# Fitting a helical minibinder to dethiobiotin synthetase

A protein surface that mixes hydrocarbon with charge poses a chemical problem: a binder has to cover the greasy parts without stranding polar groups away from water. This site on dethiobiotin synthetase, from an unclassified Actinoplanes, posed that problem with an exposed tryptophan, aliphatic side chains and several arginines spread over helices and loops.

All structures here were computed, and each verdict reflects a prediction about the interface, with no affinity measured.

Target sequence: MQIAVIGPNTEASDQDLADAAYIGREIARRGAVLLTGGLGGVMRAATDGAVGVGGTAVSLAPGAHHQNSLEQNPGATVVIPTGIGQMRNVLLVRSAHAVISVGCNWGTLTEIGLAPRDGKPTVCLRPWPIDTGAVRARRPTTVTTAEAAVEAAFRELASGA

Starting binder, 63 residues: SLEEEKFEAFQELNKLLERKEAAGELSEDMRKAGIEAMKSGMDPEVSLEEVIEALRSAISYIQ

The two are predicted to dock like this:
């Protein structure tokens, strides 16, 4: 079971960082692998959380340079220097069984929009207020607490399996 | 491919929105248009062609 955590790199609030660390820990405690885009902010906080309890964290780094990718991802279990920049976001969301976003910016919203539309669980913790307008389609689950984000992600995985 | 077109349109819109916001040139209407276009990618009832068209329309409006 592979779960992606996405969110702001440089714009993450202290609450976002704390929530990301909690979510990373819970992913690891439940025996799942954490996937991230291999930068700072939410991605680093989630990585630290998962590794801090002995979990596996895989980072898909944007650059091709092996040493730089390792230095930008201290503590990650596996670092993949993809060399494809922002296109790794497609790889990240396709590799995941579920996606959890923490906070929001344009980049995070882009990553959510790039997620496969095959019913893959997508849980958004405190996204920007989004009026979808349409009611006939399943939407990303929106939650306000890190605990609810973890519970929703694993519940949706269990029911969609 | 349509998946590549979708990716490219998302990245173009993302960069445009970030640039406009940093310059103080992103109006409330532009922001709403950007969010609405990006939300189309989240809706499995919206086809890939429709997502691409929504993104490109938002780019044209915001540019």

The binder initially laid its first two helices and the following loop against the target. Edits below always refer to the binder, and each trial was compared with the running best.

## Trial 1

F7->Y, Q11->F and N14->Q, all in helix 1, had a positive predicted effect. Y7 kept the packing on target M87, V90 and L114, gave up Q86 and added a hydrogen bond to R94. F11 reached beyond target Q86 to M87, T110 and L114. The longer Q14 still lay against target W106 while hydrogen bonding to Q86 and T110. Any of these could have helped, and all were carried forward.

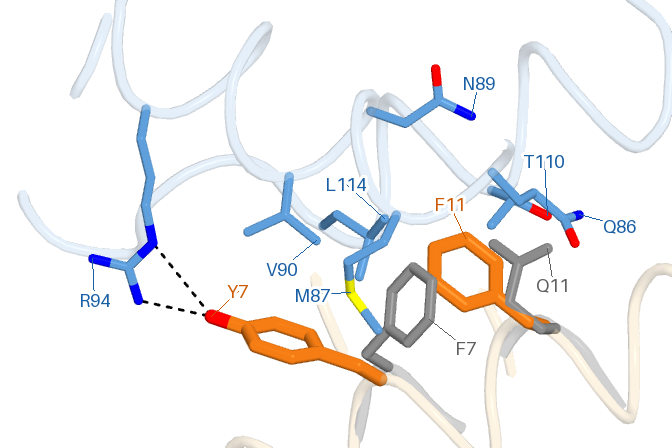
F7->Y and Q11->F near target M87, V90, R94 and L114, with old side chains gray, new ones orange and target residues blue. In every panel, a dashed line is a polar contact in that particular model; a bond that most other predictions lack is treated as absent in the text.

## Trial 2

For K15->L, M42->Y and V51->Y, the predicted effect was strongly negative. Binder K15 and V51 had only grazed the target, whereas M42, in helix 2, had rested on target I112 and G113. The variant could not be placed reliably, so crowding by the tyrosine at 42 remained a guess.

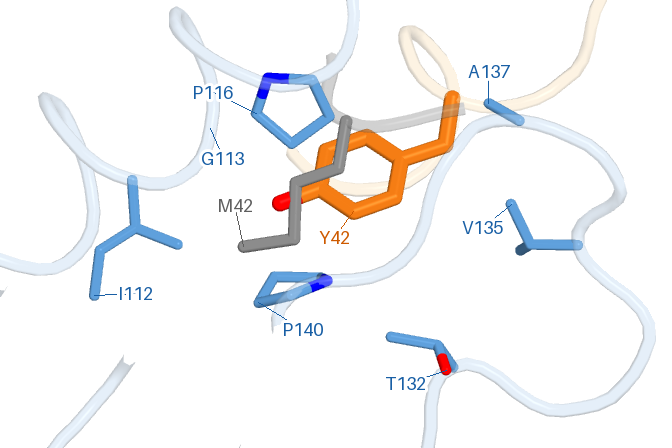
M42->Y with target I112, G113 and P116.

## Trial 3

The helix 2 edits M38->I and G41->V produced a large positive predicted effect. I38 packed on target W106 and L109, where methionine had touched L109 and T110. Glycine had hardly met the target, but V41 hydrogen bonded through its backbone to R117. Since any residue has that backbone, valine may have helped by positioning it. The pair joined the running best.

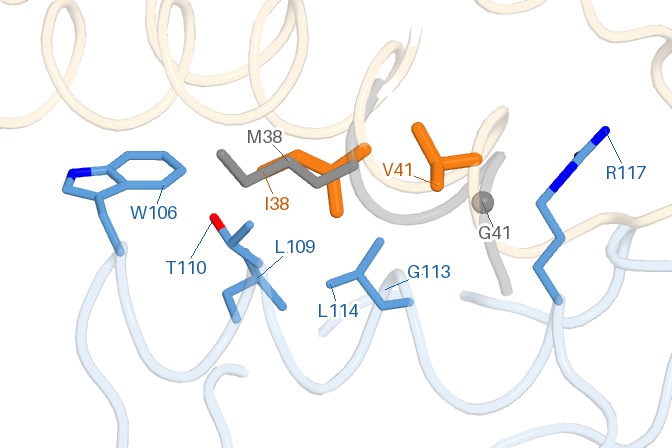
M38->I and G41->V with target W106, L109 and R117.

## Trial 4

K6->D, M42->V and D43->Y were strongly negative in predicted effect. D6 removed a like-charge approach to target R117 but made no lasting contact. The short V42 kept only target G113, losing P116, T132, V135 and a backbone bond to R117. In the loop, Y43 forfeited the salt bridge to target R136. These losses probably outweighed any relief from repulsion.

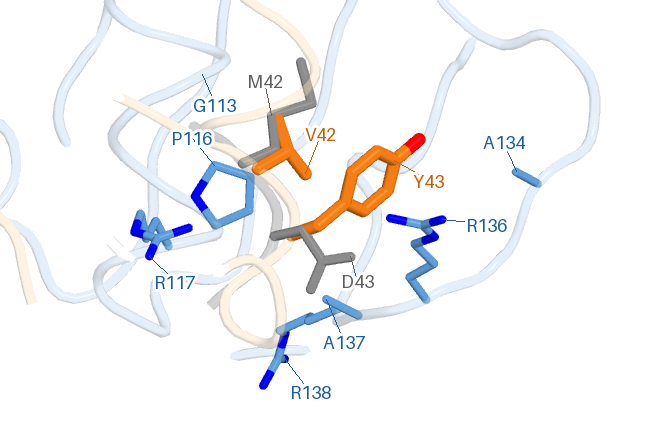
M42->V and D43->Y with target G113, P116 and R136.

## Trial 5

The predicted effect of two loop edits, L26->F and E45->D, was negative. F26 touched target W106 just as leucine had, while the shorter D45 nearly lost R136. Binder Q14 and E21 also lost their hydrogen bonds to target T110 and W106, respectively, suggesting a disturbance that spread to helix 1.

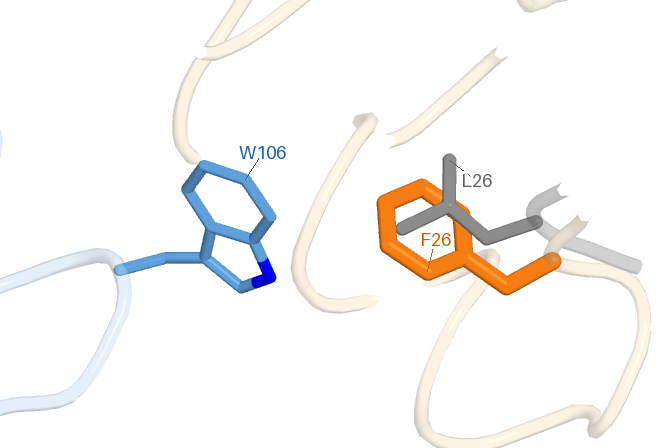
L26->F beside target W106.

## Trial 6

With E21->M, M42->I and S47->D came a large negative predicted effect. M21 replaced a hydrogen bond to target W106 with packing, and D47 stayed marginal. I42 touched target G113, P116 and P140 but lost T132, V135 and the backbone bond to R117. A branched side chain may have lacked methionine's reach, despite being similarly greasy.

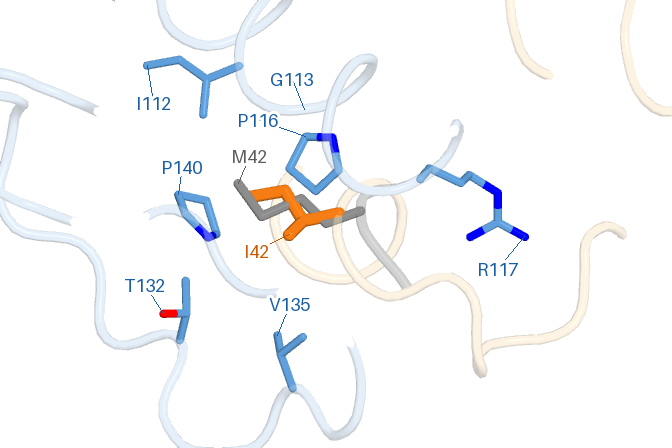
M42->I with target G113, P116, V135 and P140.

## Trial 7

Y7->A together with D43->E had a negative predicted effect. Alanine retained target M87 but lost V90, L114 and the hydrogen bond to R94. E43 kept the negative charge yet lost the salt bridge to target R136, so side-chain length seemed to matter too. Either edit could have been responsible.

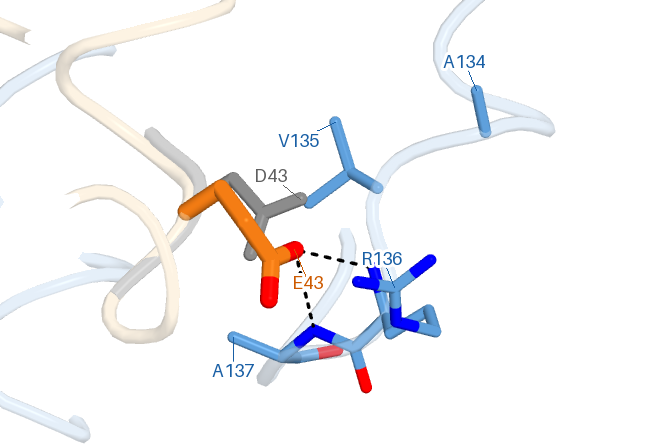
D43->E beside target V135 and R136.

## Trial 8

Y7->F and E21->Q left the prediction essentially unchanged, and neither was adopted. F7 preserved the packing but could not hydrogen bond to target R94, which formed a salt bridge with binder E3. Q21 still hydrogen bonded to target W106. The hydroxyl at 7 and the charge at 21 therefore looked dispensable, at least in combination.

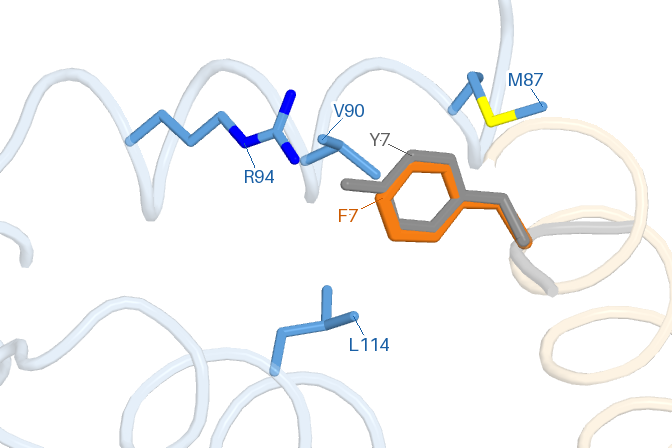
Y7->F with target M87, V90, R94 and L114.

## Trial 9

Combining Y7->F, F11->Y and K39->G gave a strongly negative predicted effect. F7 again lost the bond to target R94, a change tolerated earlier, which made the other edits likelier causes. Y11 lost target N89 and V90. G39 gave up packing on target I130 and a hydrogen bond to the D131 backbone, and glycine may also have loosened helix 2.

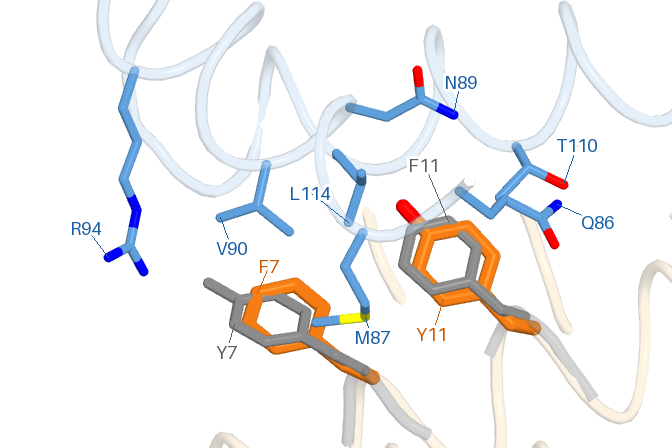
F11->Y and Y7->F with target Q86, M87, N89 and V90.

## Trial 10

On its own, F10->L had a positive predicted effect. This helix 1 position still packed on target T110 and L114 but no longer on G113. Binder V41 now reached target G113 and L114, and I38 reached T110. The smaller side chain apparently let helix 2 settle closer, although binder F11 and D43 shed some contacts. L10 was carried forward.

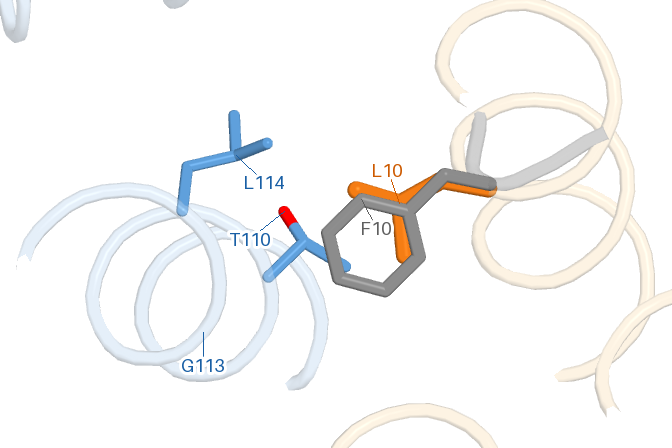
F10->L against target T110, G113 and L114.

## Trial 11

The predicted effect was strongly negative for V41->A with M42->F. A41 kept the backbone bond to target R117 but lost the packing on G113 and L114. Methionine had touched target I112, G113, P116, T132, V135 and P140, whereas F42 retained only G113. A rigid ring seemed unable to follow the recess between the target's helix and loop.

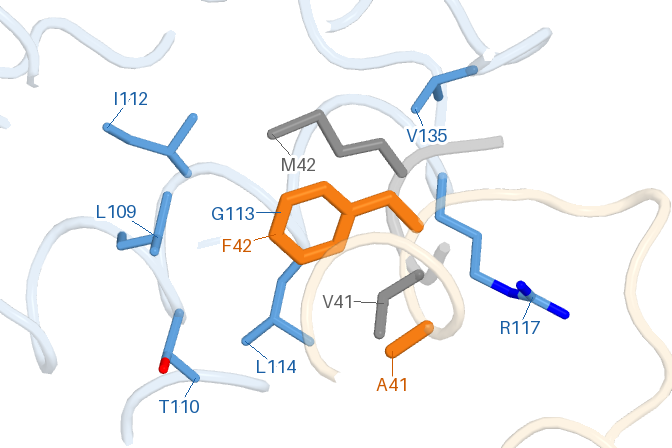
V41->A and M42->F with target I112, G113, L114 and V135.

## Trial 12

F11->L, D43->E and L48->V brought a large negative predicted effect. L11 held only target Q86, losing M87 and V90, and binder Q14 and K15 lost their hydrogen bonds to Q86. E43 again missed the R136 salt bridge, while V48 stayed peripheral in helix 3. The damage plausibly came from both 11 and 43.

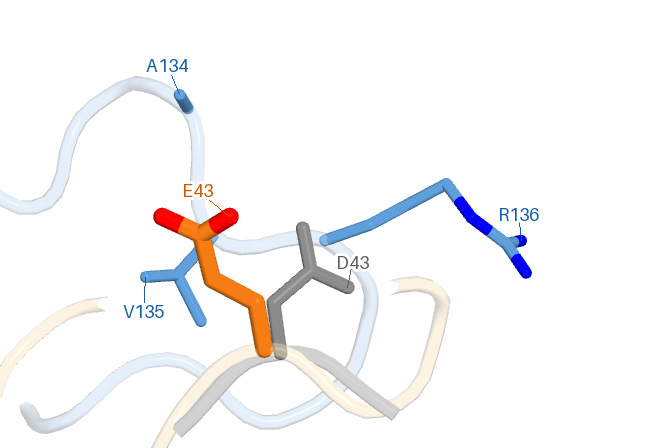
D43->E near target A134, V135 and R136.

## Trial 13

For K15->E and G34->H, the predicted effect was negative. E15 kept a hydrogen bond to target Q86 but lost lysine's packing there. In helix 2, H34 gained contact with target W106 and L109, while binder I35 and I38 lost W106. The histidine may simply have displaced its neighbours.

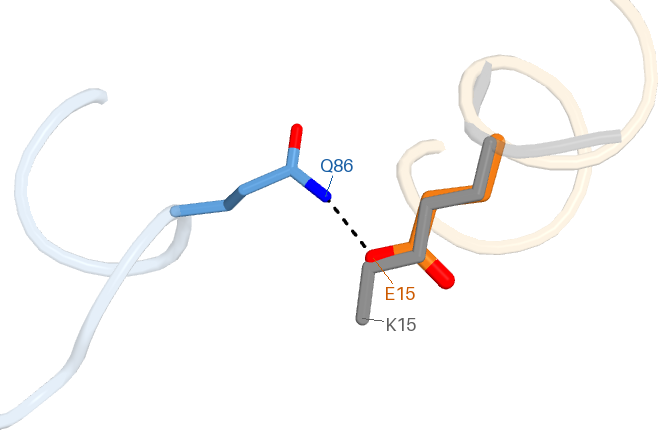
K15->E beside target Q86.

## Trial 14

E18->K and M42->Q had a strongly negative predicted effect. Position 18, in helix 1, packed on target W106 with either charge. Q42 hydrogen bonded to the target's I112 backbone but lost P116, T132, V135 and the backbone bond to R117. Although similar to methionine in length, glutamine was probably too polar for this recess.

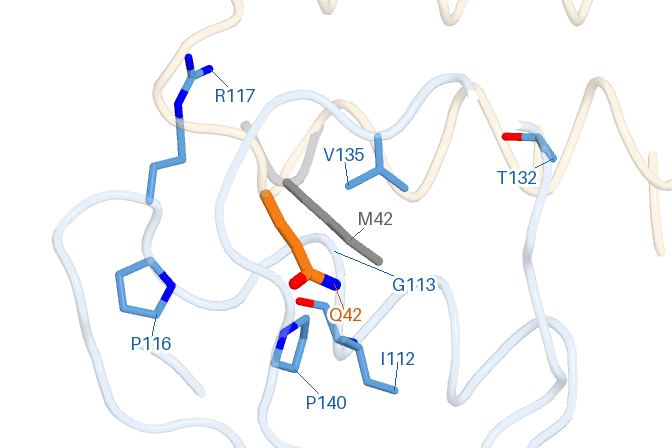
M42->Q with target I112, P116, T132 and V135.

## Trial 15

A negative predicted effect followed L10->F, V41->G and P44->L. F10 touched the same target residues as leucine, and L44 the same as proline. G41 kept its backbone bond but lost target G113 and L114, and binder I38 lost T110. This was consistent with L10 and V41 supporting a snug fit, though removing the loop's proline may also have mattered.

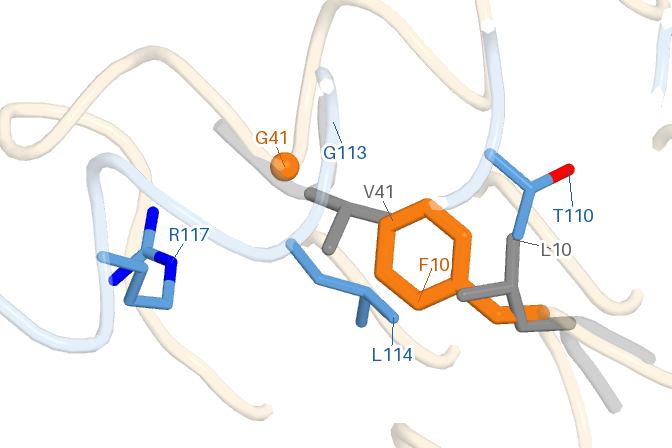
L10->F and V41->G with target T110, G113, L114 and R117.

## Trial 16

I35->L, K39->E and D43->I were negative in predicted effect. L35 kept target W106 but lost I130, while E39 preserved lysine's contacts and added packing on D131. I43 gained target T132 at the expense of the R136 salt bridge, and binder V41 lost its packing. Extra hydrocarbon at 43 apparently could not offset these losses.

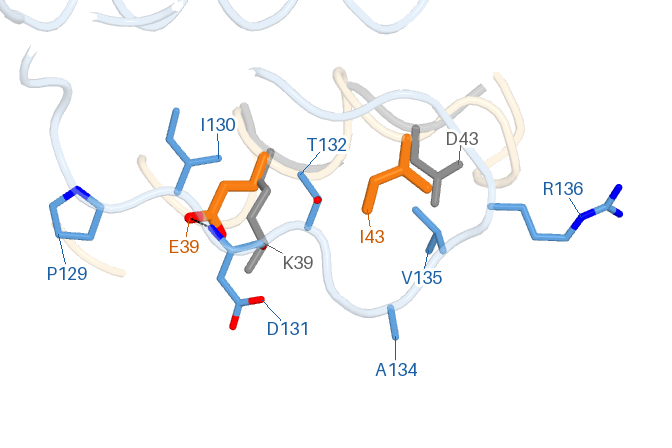
D43->I and K39->E with target I130, D131, T132 and R136.

## What this target wants

The best design came from trial 10 and carried F7->Y, F10->L, Q11->F, N14->Q, M38->I and G41->V. Its interface was modelled with confidence and predicted to be far better than the starting one.

Final binder: SLEEEKYEALFELQKLLERKEAAGELSEDMRKAGIEAIKSVMDPEVSLEEVIEALRSAISYIQ

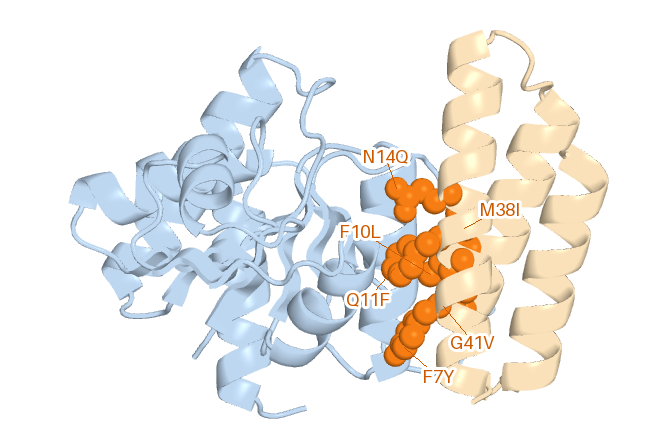
The final complex, with the target pale blue, the binder pale orange and changed side chains as orange spheres.

Most edits were tested in groups, so preferences at single positions remained inferences. On helix 1, the predictions favored an aromatic ring at 7 and phenylalanine at 11 over target M87 and V90, leucine at 10 against T110 and L114, and glutamine at 14 bonding to Q86 and T110. Around target W106, they favored isoleucines at 35 and 38, a small residue at 34 and a hydrogen-bonding side chain at 21.

Further along, the predictions favored valine at 41 over target G113 and L114, flexible methionine at 42, and short, acidic aspartate at 43 beside R136, with the nearby binder backbone bonding to R117. Changes to avoid included shrinking 7, 11 or 41, putting glycine at 39, and replacing D43. Above all, every variant with an aromatic, branched or polar substitute for M42 was predicted to fare far worse.